Interviewer: The target is a DUF3885 domain-containing protein from Gordonia malaquae.

Target sequence: MHANDVERFGRMWTEQWGDQRPVGYLLRSGQHEHWIRFHSLPDSRGIAKSDADMQELLSRHRTLLASLSKGVEFVWVLTVAWSDTPRAVQRTKKLRRAFPTADHWTSVPDSEGESWTHVYVARVRIDSPSVDALLRLVAADGAGDVILTADDLEWLYHPYYAGGDVILRDRVQRDLLANDYAEWLPQGGAGHL

Starting minibinder: SKFITSFLKRLILQLQGVMDDEEKQKAIEVAKKLAEELDKDKENISPEEIRKRYRKKLVEEFD

Designer: Every structure and every effect on binding described here is computed, not measured.

Interviewer: What does p.Arg10Gln do in the binder's first helix?

Designer: It is predicted to be neutral. Arginine forms a salt bridge with target Asp145 and a hydrogen bond to Thr117. Glutamine loses both, but hydrogen-bonds to Asp145 and still rests against target Tyr25, which may be enough. The parent sequence stays unchanged.

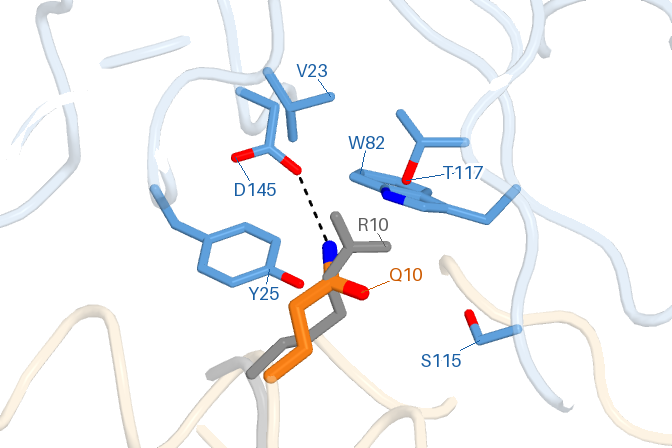
The p.Arg10Gln site, with the old side chain gray, the new one orange and target residues, including Tyr25, Thr117 and Asp145, blue. Here and below, any dashes link polar atoms that lie close in one sampled model; the text follows the consensus of the predictions, so the two can differ.

Interviewer: And p.Arg55Glu + p.Phe62Tyr, in the third helix?

Designer: That pair is predicted to be severely deleterious. In the parent sequence, Arg55 pairs with target Asp141, and Phe62 lies against target Ile47. The variant cannot be placed reliably, so its contacts are unknown. Glutamate could repel Asp141, but the two effects cannot be separated.

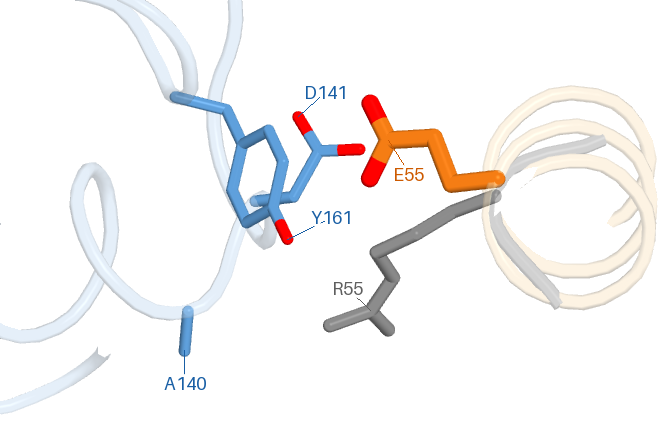
The p.Arg55Glu site, overlaid on the parent's pose, with target Ala140, Asp141 and Tyr161.

Interviewer: How does p.Ser6Lys fare in the first helix?

Designer: It is predicted to be harmful. Serine hydrogen-bonds to target Asp110 and Ser115, whereas lysine forms salt bridges with Asp110, Glu112 and Glu114. Despite that charge match, binder Arg51 loses contact with target Trp82 and its bond to the Asp141 backbone. The longer side chain may shift the binder.

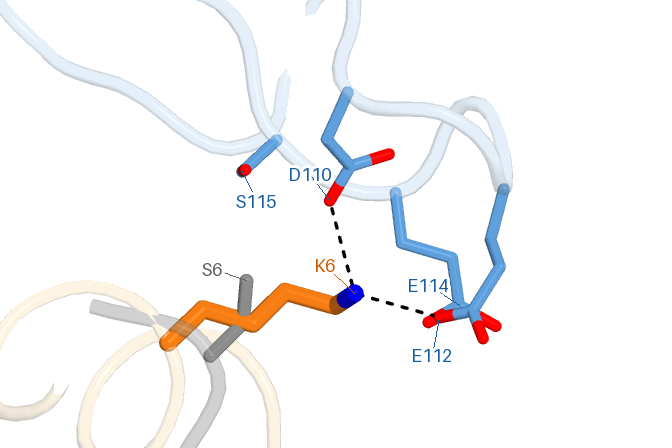
The p.Ser6Lys site with target Asp110, Glu112, Glu114 and Ser115.

Interviewer: What about p.Arg55Val alone?

Designer: The prediction is deleterious. Valine keeps contact with target Tyr161 but gives up the Asp141 salt bridge and a hydrogen bond to the Ala140 backbone. Nonpolar contact alone seems insufficient here.

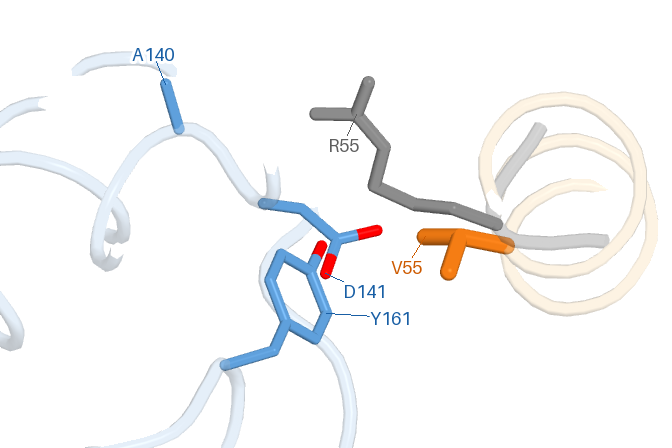
The p.Arg55Val site with target Ala140, Asp141 and Tyr161.

Interviewer: What happens with p.Glu23Met, in the second helix?

Designer: It is predicted to be beneficial, and this variant becomes the parent sequence. Glutamate only grazes target Ser44 and Gly46, and methionine only grazes Ser44, so the contacts do not explain the gain.

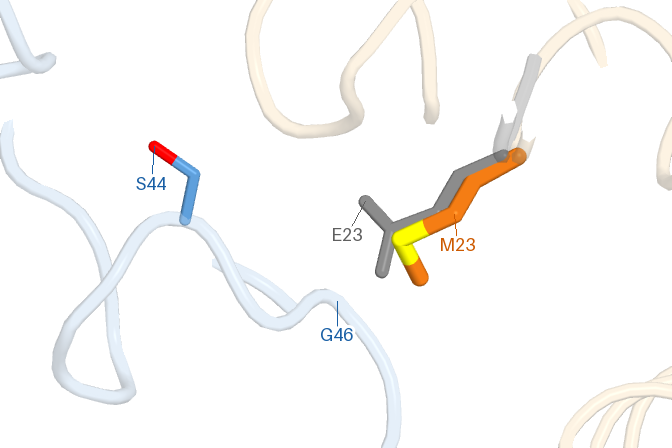
The p.Glu23Met site with target Ser44 and Gly46.

Interviewer: And p.Pro47Val, in the third helix?

Designer: This is predicted to be harmful. Both residues sit against target Trp82, but binder Arg55 loses its salt bridge with target Asp141. Proline's rigid ring may help position the helix.

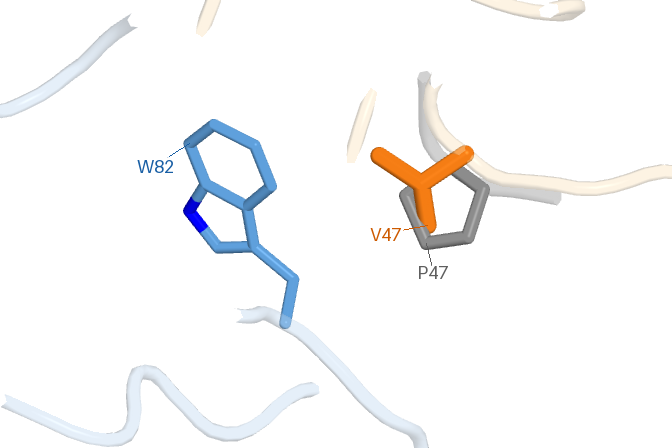
The p.Pro47Val site with target Trp82.

Interviewer: What comes of p.Tyr54Phe + p.Arg55His, in the same helix?

Designer: Together they are predicted to be helpful, and both join Met23 in the parent sequence. Neither residue at position 54 touches the target consistently. Histidine replaces the salt bridge to target Asp141 with a hydrogen bond and stays against Tyr161, preserving a polar link that valine cannot make. In the binder's loop, Gln16 gains a backbone hydrogen bond with target Arg28 and Val18 reaches target Arg37, although binder Ser6 loses its bond to Ser115. Neither mutation can be credited alone.

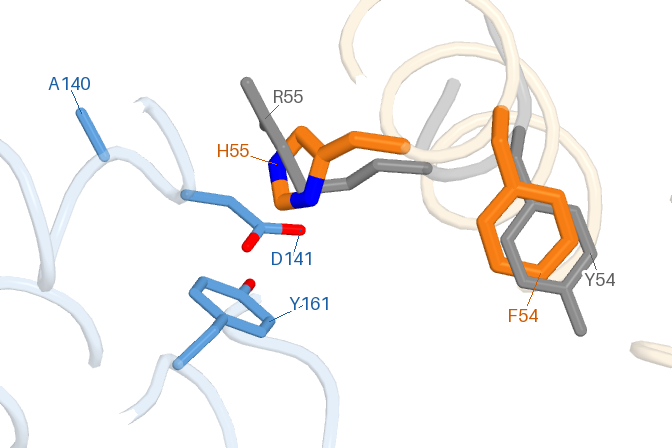
The p.Tyr54Phe + p.Arg55His sites with target Ala140, Asp141 and Tyr161.

Interviewer: How about p.Gln14Lys + p.Glu48Asp, in the first and third helices?

Designer: The combination is predicted to be strongly deleterious. Gln14 hydrogen-bonds to target His158 and lies against Tyr160, while lysine meets Tyr25 instead. The shorter Asp48 keeps target Thr92 but loses Trp82, and the backbone bond between binder Gln16 and target Arg28 disappears. A charged amine may suit the site around position 14 poorly, though either mutation could contribute.

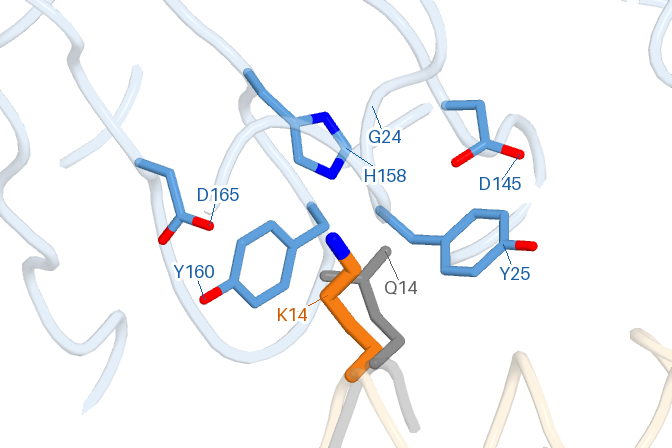
The p.Gln14Lys site with target residues including Tyr25, His158 and Tyr160.

Interviewer: What does p.Phe3Leu do, early in the first helix?

Designer: It is predicted to be harmful. Phenylalanine covers target Ser83, Asp84 and Ser115, while leucine touches Asp84 and Glu114. Some new contacts form elsewhere, but binder Arg51 loses its salt bridge and His55 its hydrogen bond, both with target Asp141. The broad ring may help seat the whole binder.

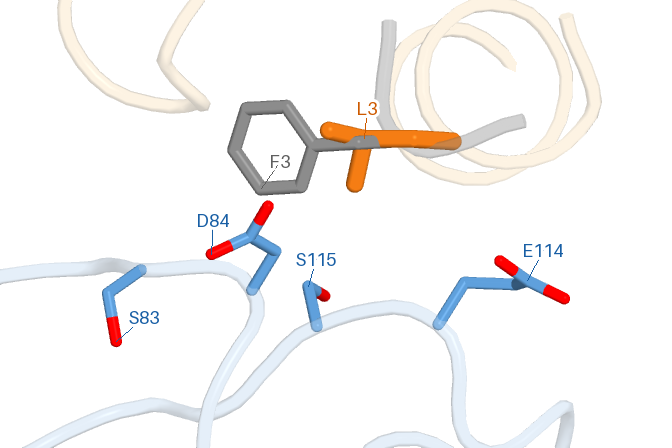
The p.Phe3Leu site with target Ser83, Asp84, Glu114 and Ser115.

Interviewer: And p.Phe7Ile + p.Val18Leu, in the first helix and the following loop?

Designer: The predicted effect is deleterious. Isoleucine still meets target Trp82, as phenylalanine does. Leucine keeps target Arg37, His39 and Tyr160 but loses Ala162. Beside it, binder Gly17 loses its backbone bond to His39, and Met19 leaves target Gly46 and Ile47. The extra bulk may displace the loop, but losing the ring at position 7 could also matter.

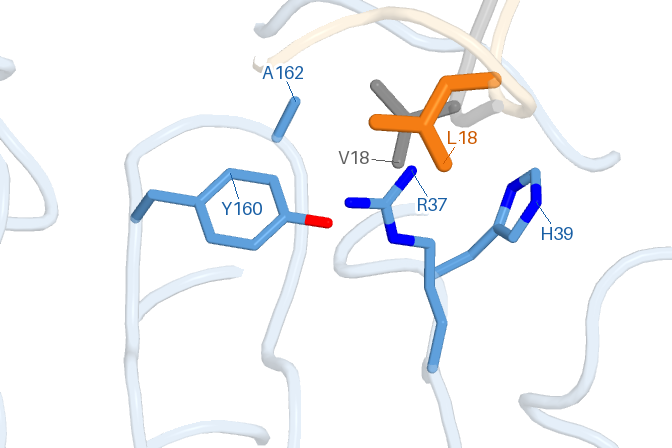
The p.Val18Leu site with target Arg37, His39, Tyr160 and Ala162.

Interviewer: What about p.Thr5Arg + p.Asp21Lys, in the first and second helices?

Designer: They are predicted to be harmless, with no gain to carry forward. Neither position has a lasting contact with the target before or after, which probably explains why the added positive charge is tolerated.

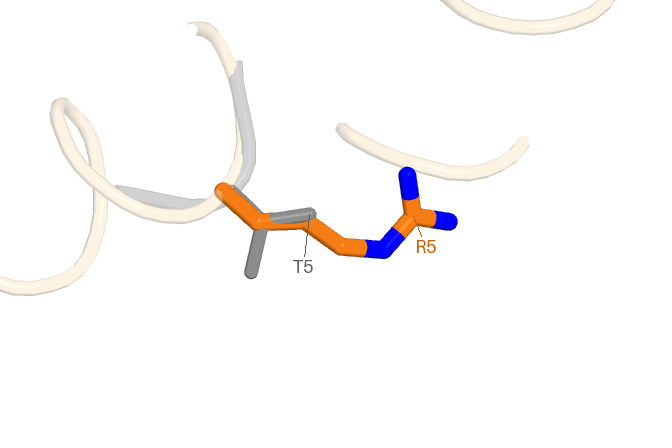
The p.Thr5Arg site, with no target residue near enough to be drawn.

Interviewer: How does p.Val59Ala do in the third helix?

Designer: It is predicted to be neutral and is not kept. Valine only brushes target Ile47, and alanine rests against Lys49. Binder Leu15 gains contact with target Tyr161 while the loop sheds some contacts, including Gly17's bond to target His39, so the changes may balance.

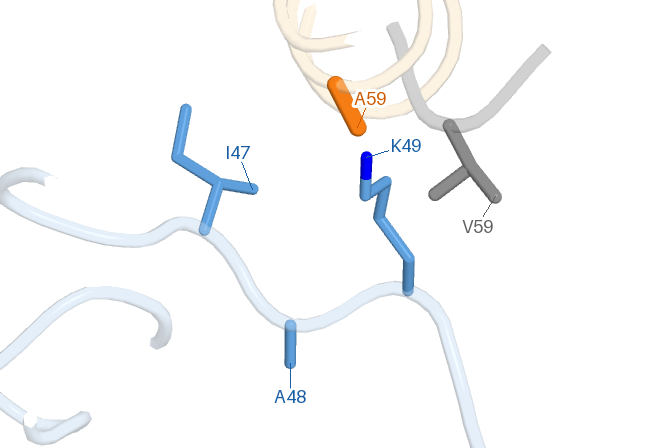
The p.Val59Ala site with target Ile47, Ala48 and Lys49.

Interviewer: And p.Val18Leu + p.Glu61Ala, in the loop and third helix?

Designer: The prediction is neutral, so the parent sequence stands. Leucine keeps target Arg37 and Tyr160 but loses His39 and Ala162, and position 61 has no consistent contact either way. Binder Val59 settles against target Ile47 and Lys49, perhaps offsetting losses such as Gln16's backbone bond with target Arg28. Leucine at position 18 thus appears tolerable in some settings.

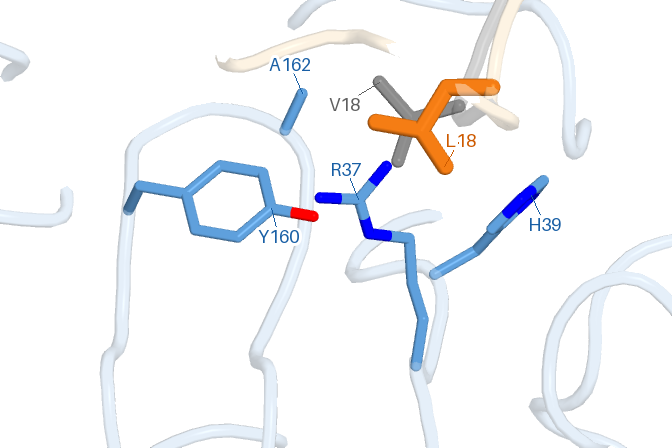
The p.Val18Leu site with target Arg37, His39, Tyr160 and Ala162.

Interviewer: What happens with p.Glu48Arg + p.Leu58Met, both in the third helix?

Designer: This variant is predicted to be harmful. Position 58 only skims target Ile47 with either side chain. Arg48, like aspartate, keeps target Thr92 but loses Trp82, and binder Gln16 again loses its backbone bond with Arg28. That points toward position 48 without isolating it.

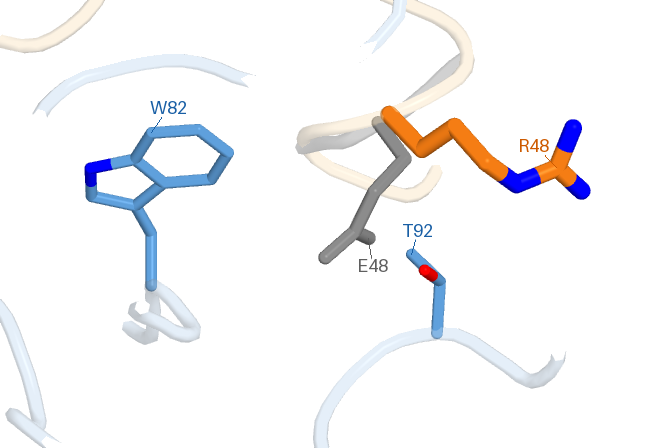
The p.Glu48Arg site with target Trp82 and Thr92.

Interviewer: And p.Arg51Leu, a turn along from position 48?

Designer: It is predicted to be highly deleterious. Arginine lies against target Trp82, forms a salt bridge with Asp141 and hydrogen-bonds to that residue's backbone. Leucine scarcely reaches either. The site appears to need arginine's combination of length, charge and hydrogen-bond donors.

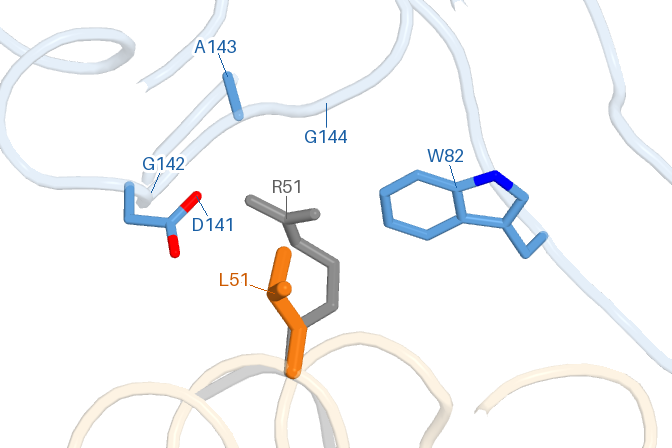
The p.Arg51Leu site with target Trp82 and the loop from Asp141 to Gly144.

Interviewer: What does p.Gln14Met + p.Glu48Asp give?

Designer: It is predicted to be deleterious. Methionine touches target Tyr25 and Tyr160 but lacks glutamine's hydrogen bond to His158. Asp48 again loses target Trp82, though it gains a salt bridge with Lys94. The earlier Lys14 variant shares Asp48 and fares worse, so methionine seems better tolerated than lysine, perhaps because it is uncharged and stays against Tyr160.

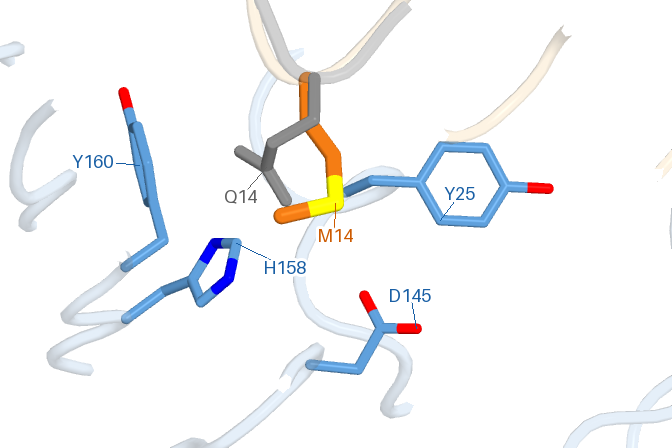
The p.Gln14Met site with target Tyr25, Asp145, His158 and Tyr160.

Interviewer: How about p.Lys2Asn + p.Val18Leu, in the first helix and the loop?

Designer: The pair is predicted to be harmful. Asparagine still touches target Glu114 but lacks lysine's complementary charge. Leucine keeps all of valine's partners, while binder Gly17 loses its bond to target His39 and Met19 leaves target Gly46. Those losses also occur with the neutral p.Val59Ala, so the contacts do not settle the cause.

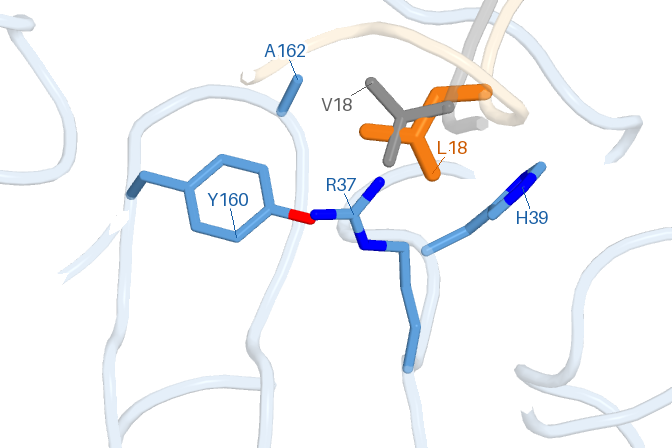
The p.Val18Leu site with target Arg37, His39, Tyr160 and Ala162.

Interviewer: Which design comes out best overall?

Designer: The one carrying p.Glu23Met + p.Tyr54Phe + p.Arg55His. It is predicted to bind better than the starting design, and its interface is modelled with confidence.

Final sequence: SKFITSFLKRLILQLQGVMDDEMKQKAIEVAKKLAEELDKDKENISPEEIRKRFHKKLVEEFD

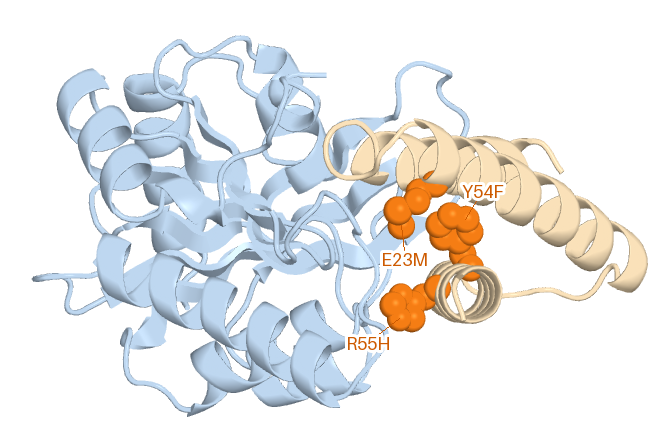
The whole final complex, with the target pale blue, the binder pale orange and the side chains changed by p.Glu23Met + p.Tyr54Phe + p.Arg55His as orange spheres.

Interviewer: So what does this target want from a binder?

Designer: The predictions favor a third helix anchored on target Trp82 and Asp141. Binder Arg51 spans both and has the clearest support. Around it, they favor Pro47, probably Glu48, and a residue at 55 that can bond to Asp141 while touching target Tyr161, with histidine doing best when paired with Phe54.

In the binder's first helix, they favor an aromatic ring at 3 and a small hydrogen-bonding residue at 6, while either arginine or glutamine at 10 can engage target Asp145. Paired mutations give weaker support for keeping Lys2, Phe7, the neutral amide of Gln14 at target His158, and the compact Val18 in the loop. Methionine is preferred to glutamate at 23 and touches target Arg45 in the final model, though the reason for its benefit is unclear.

The predictions argue against short nonpolar replacements at 51 or 55, lysine at 6 or 14, and probably an acid at 55. They also caution that added salt bridges need not help when contacts elsewhere are lost.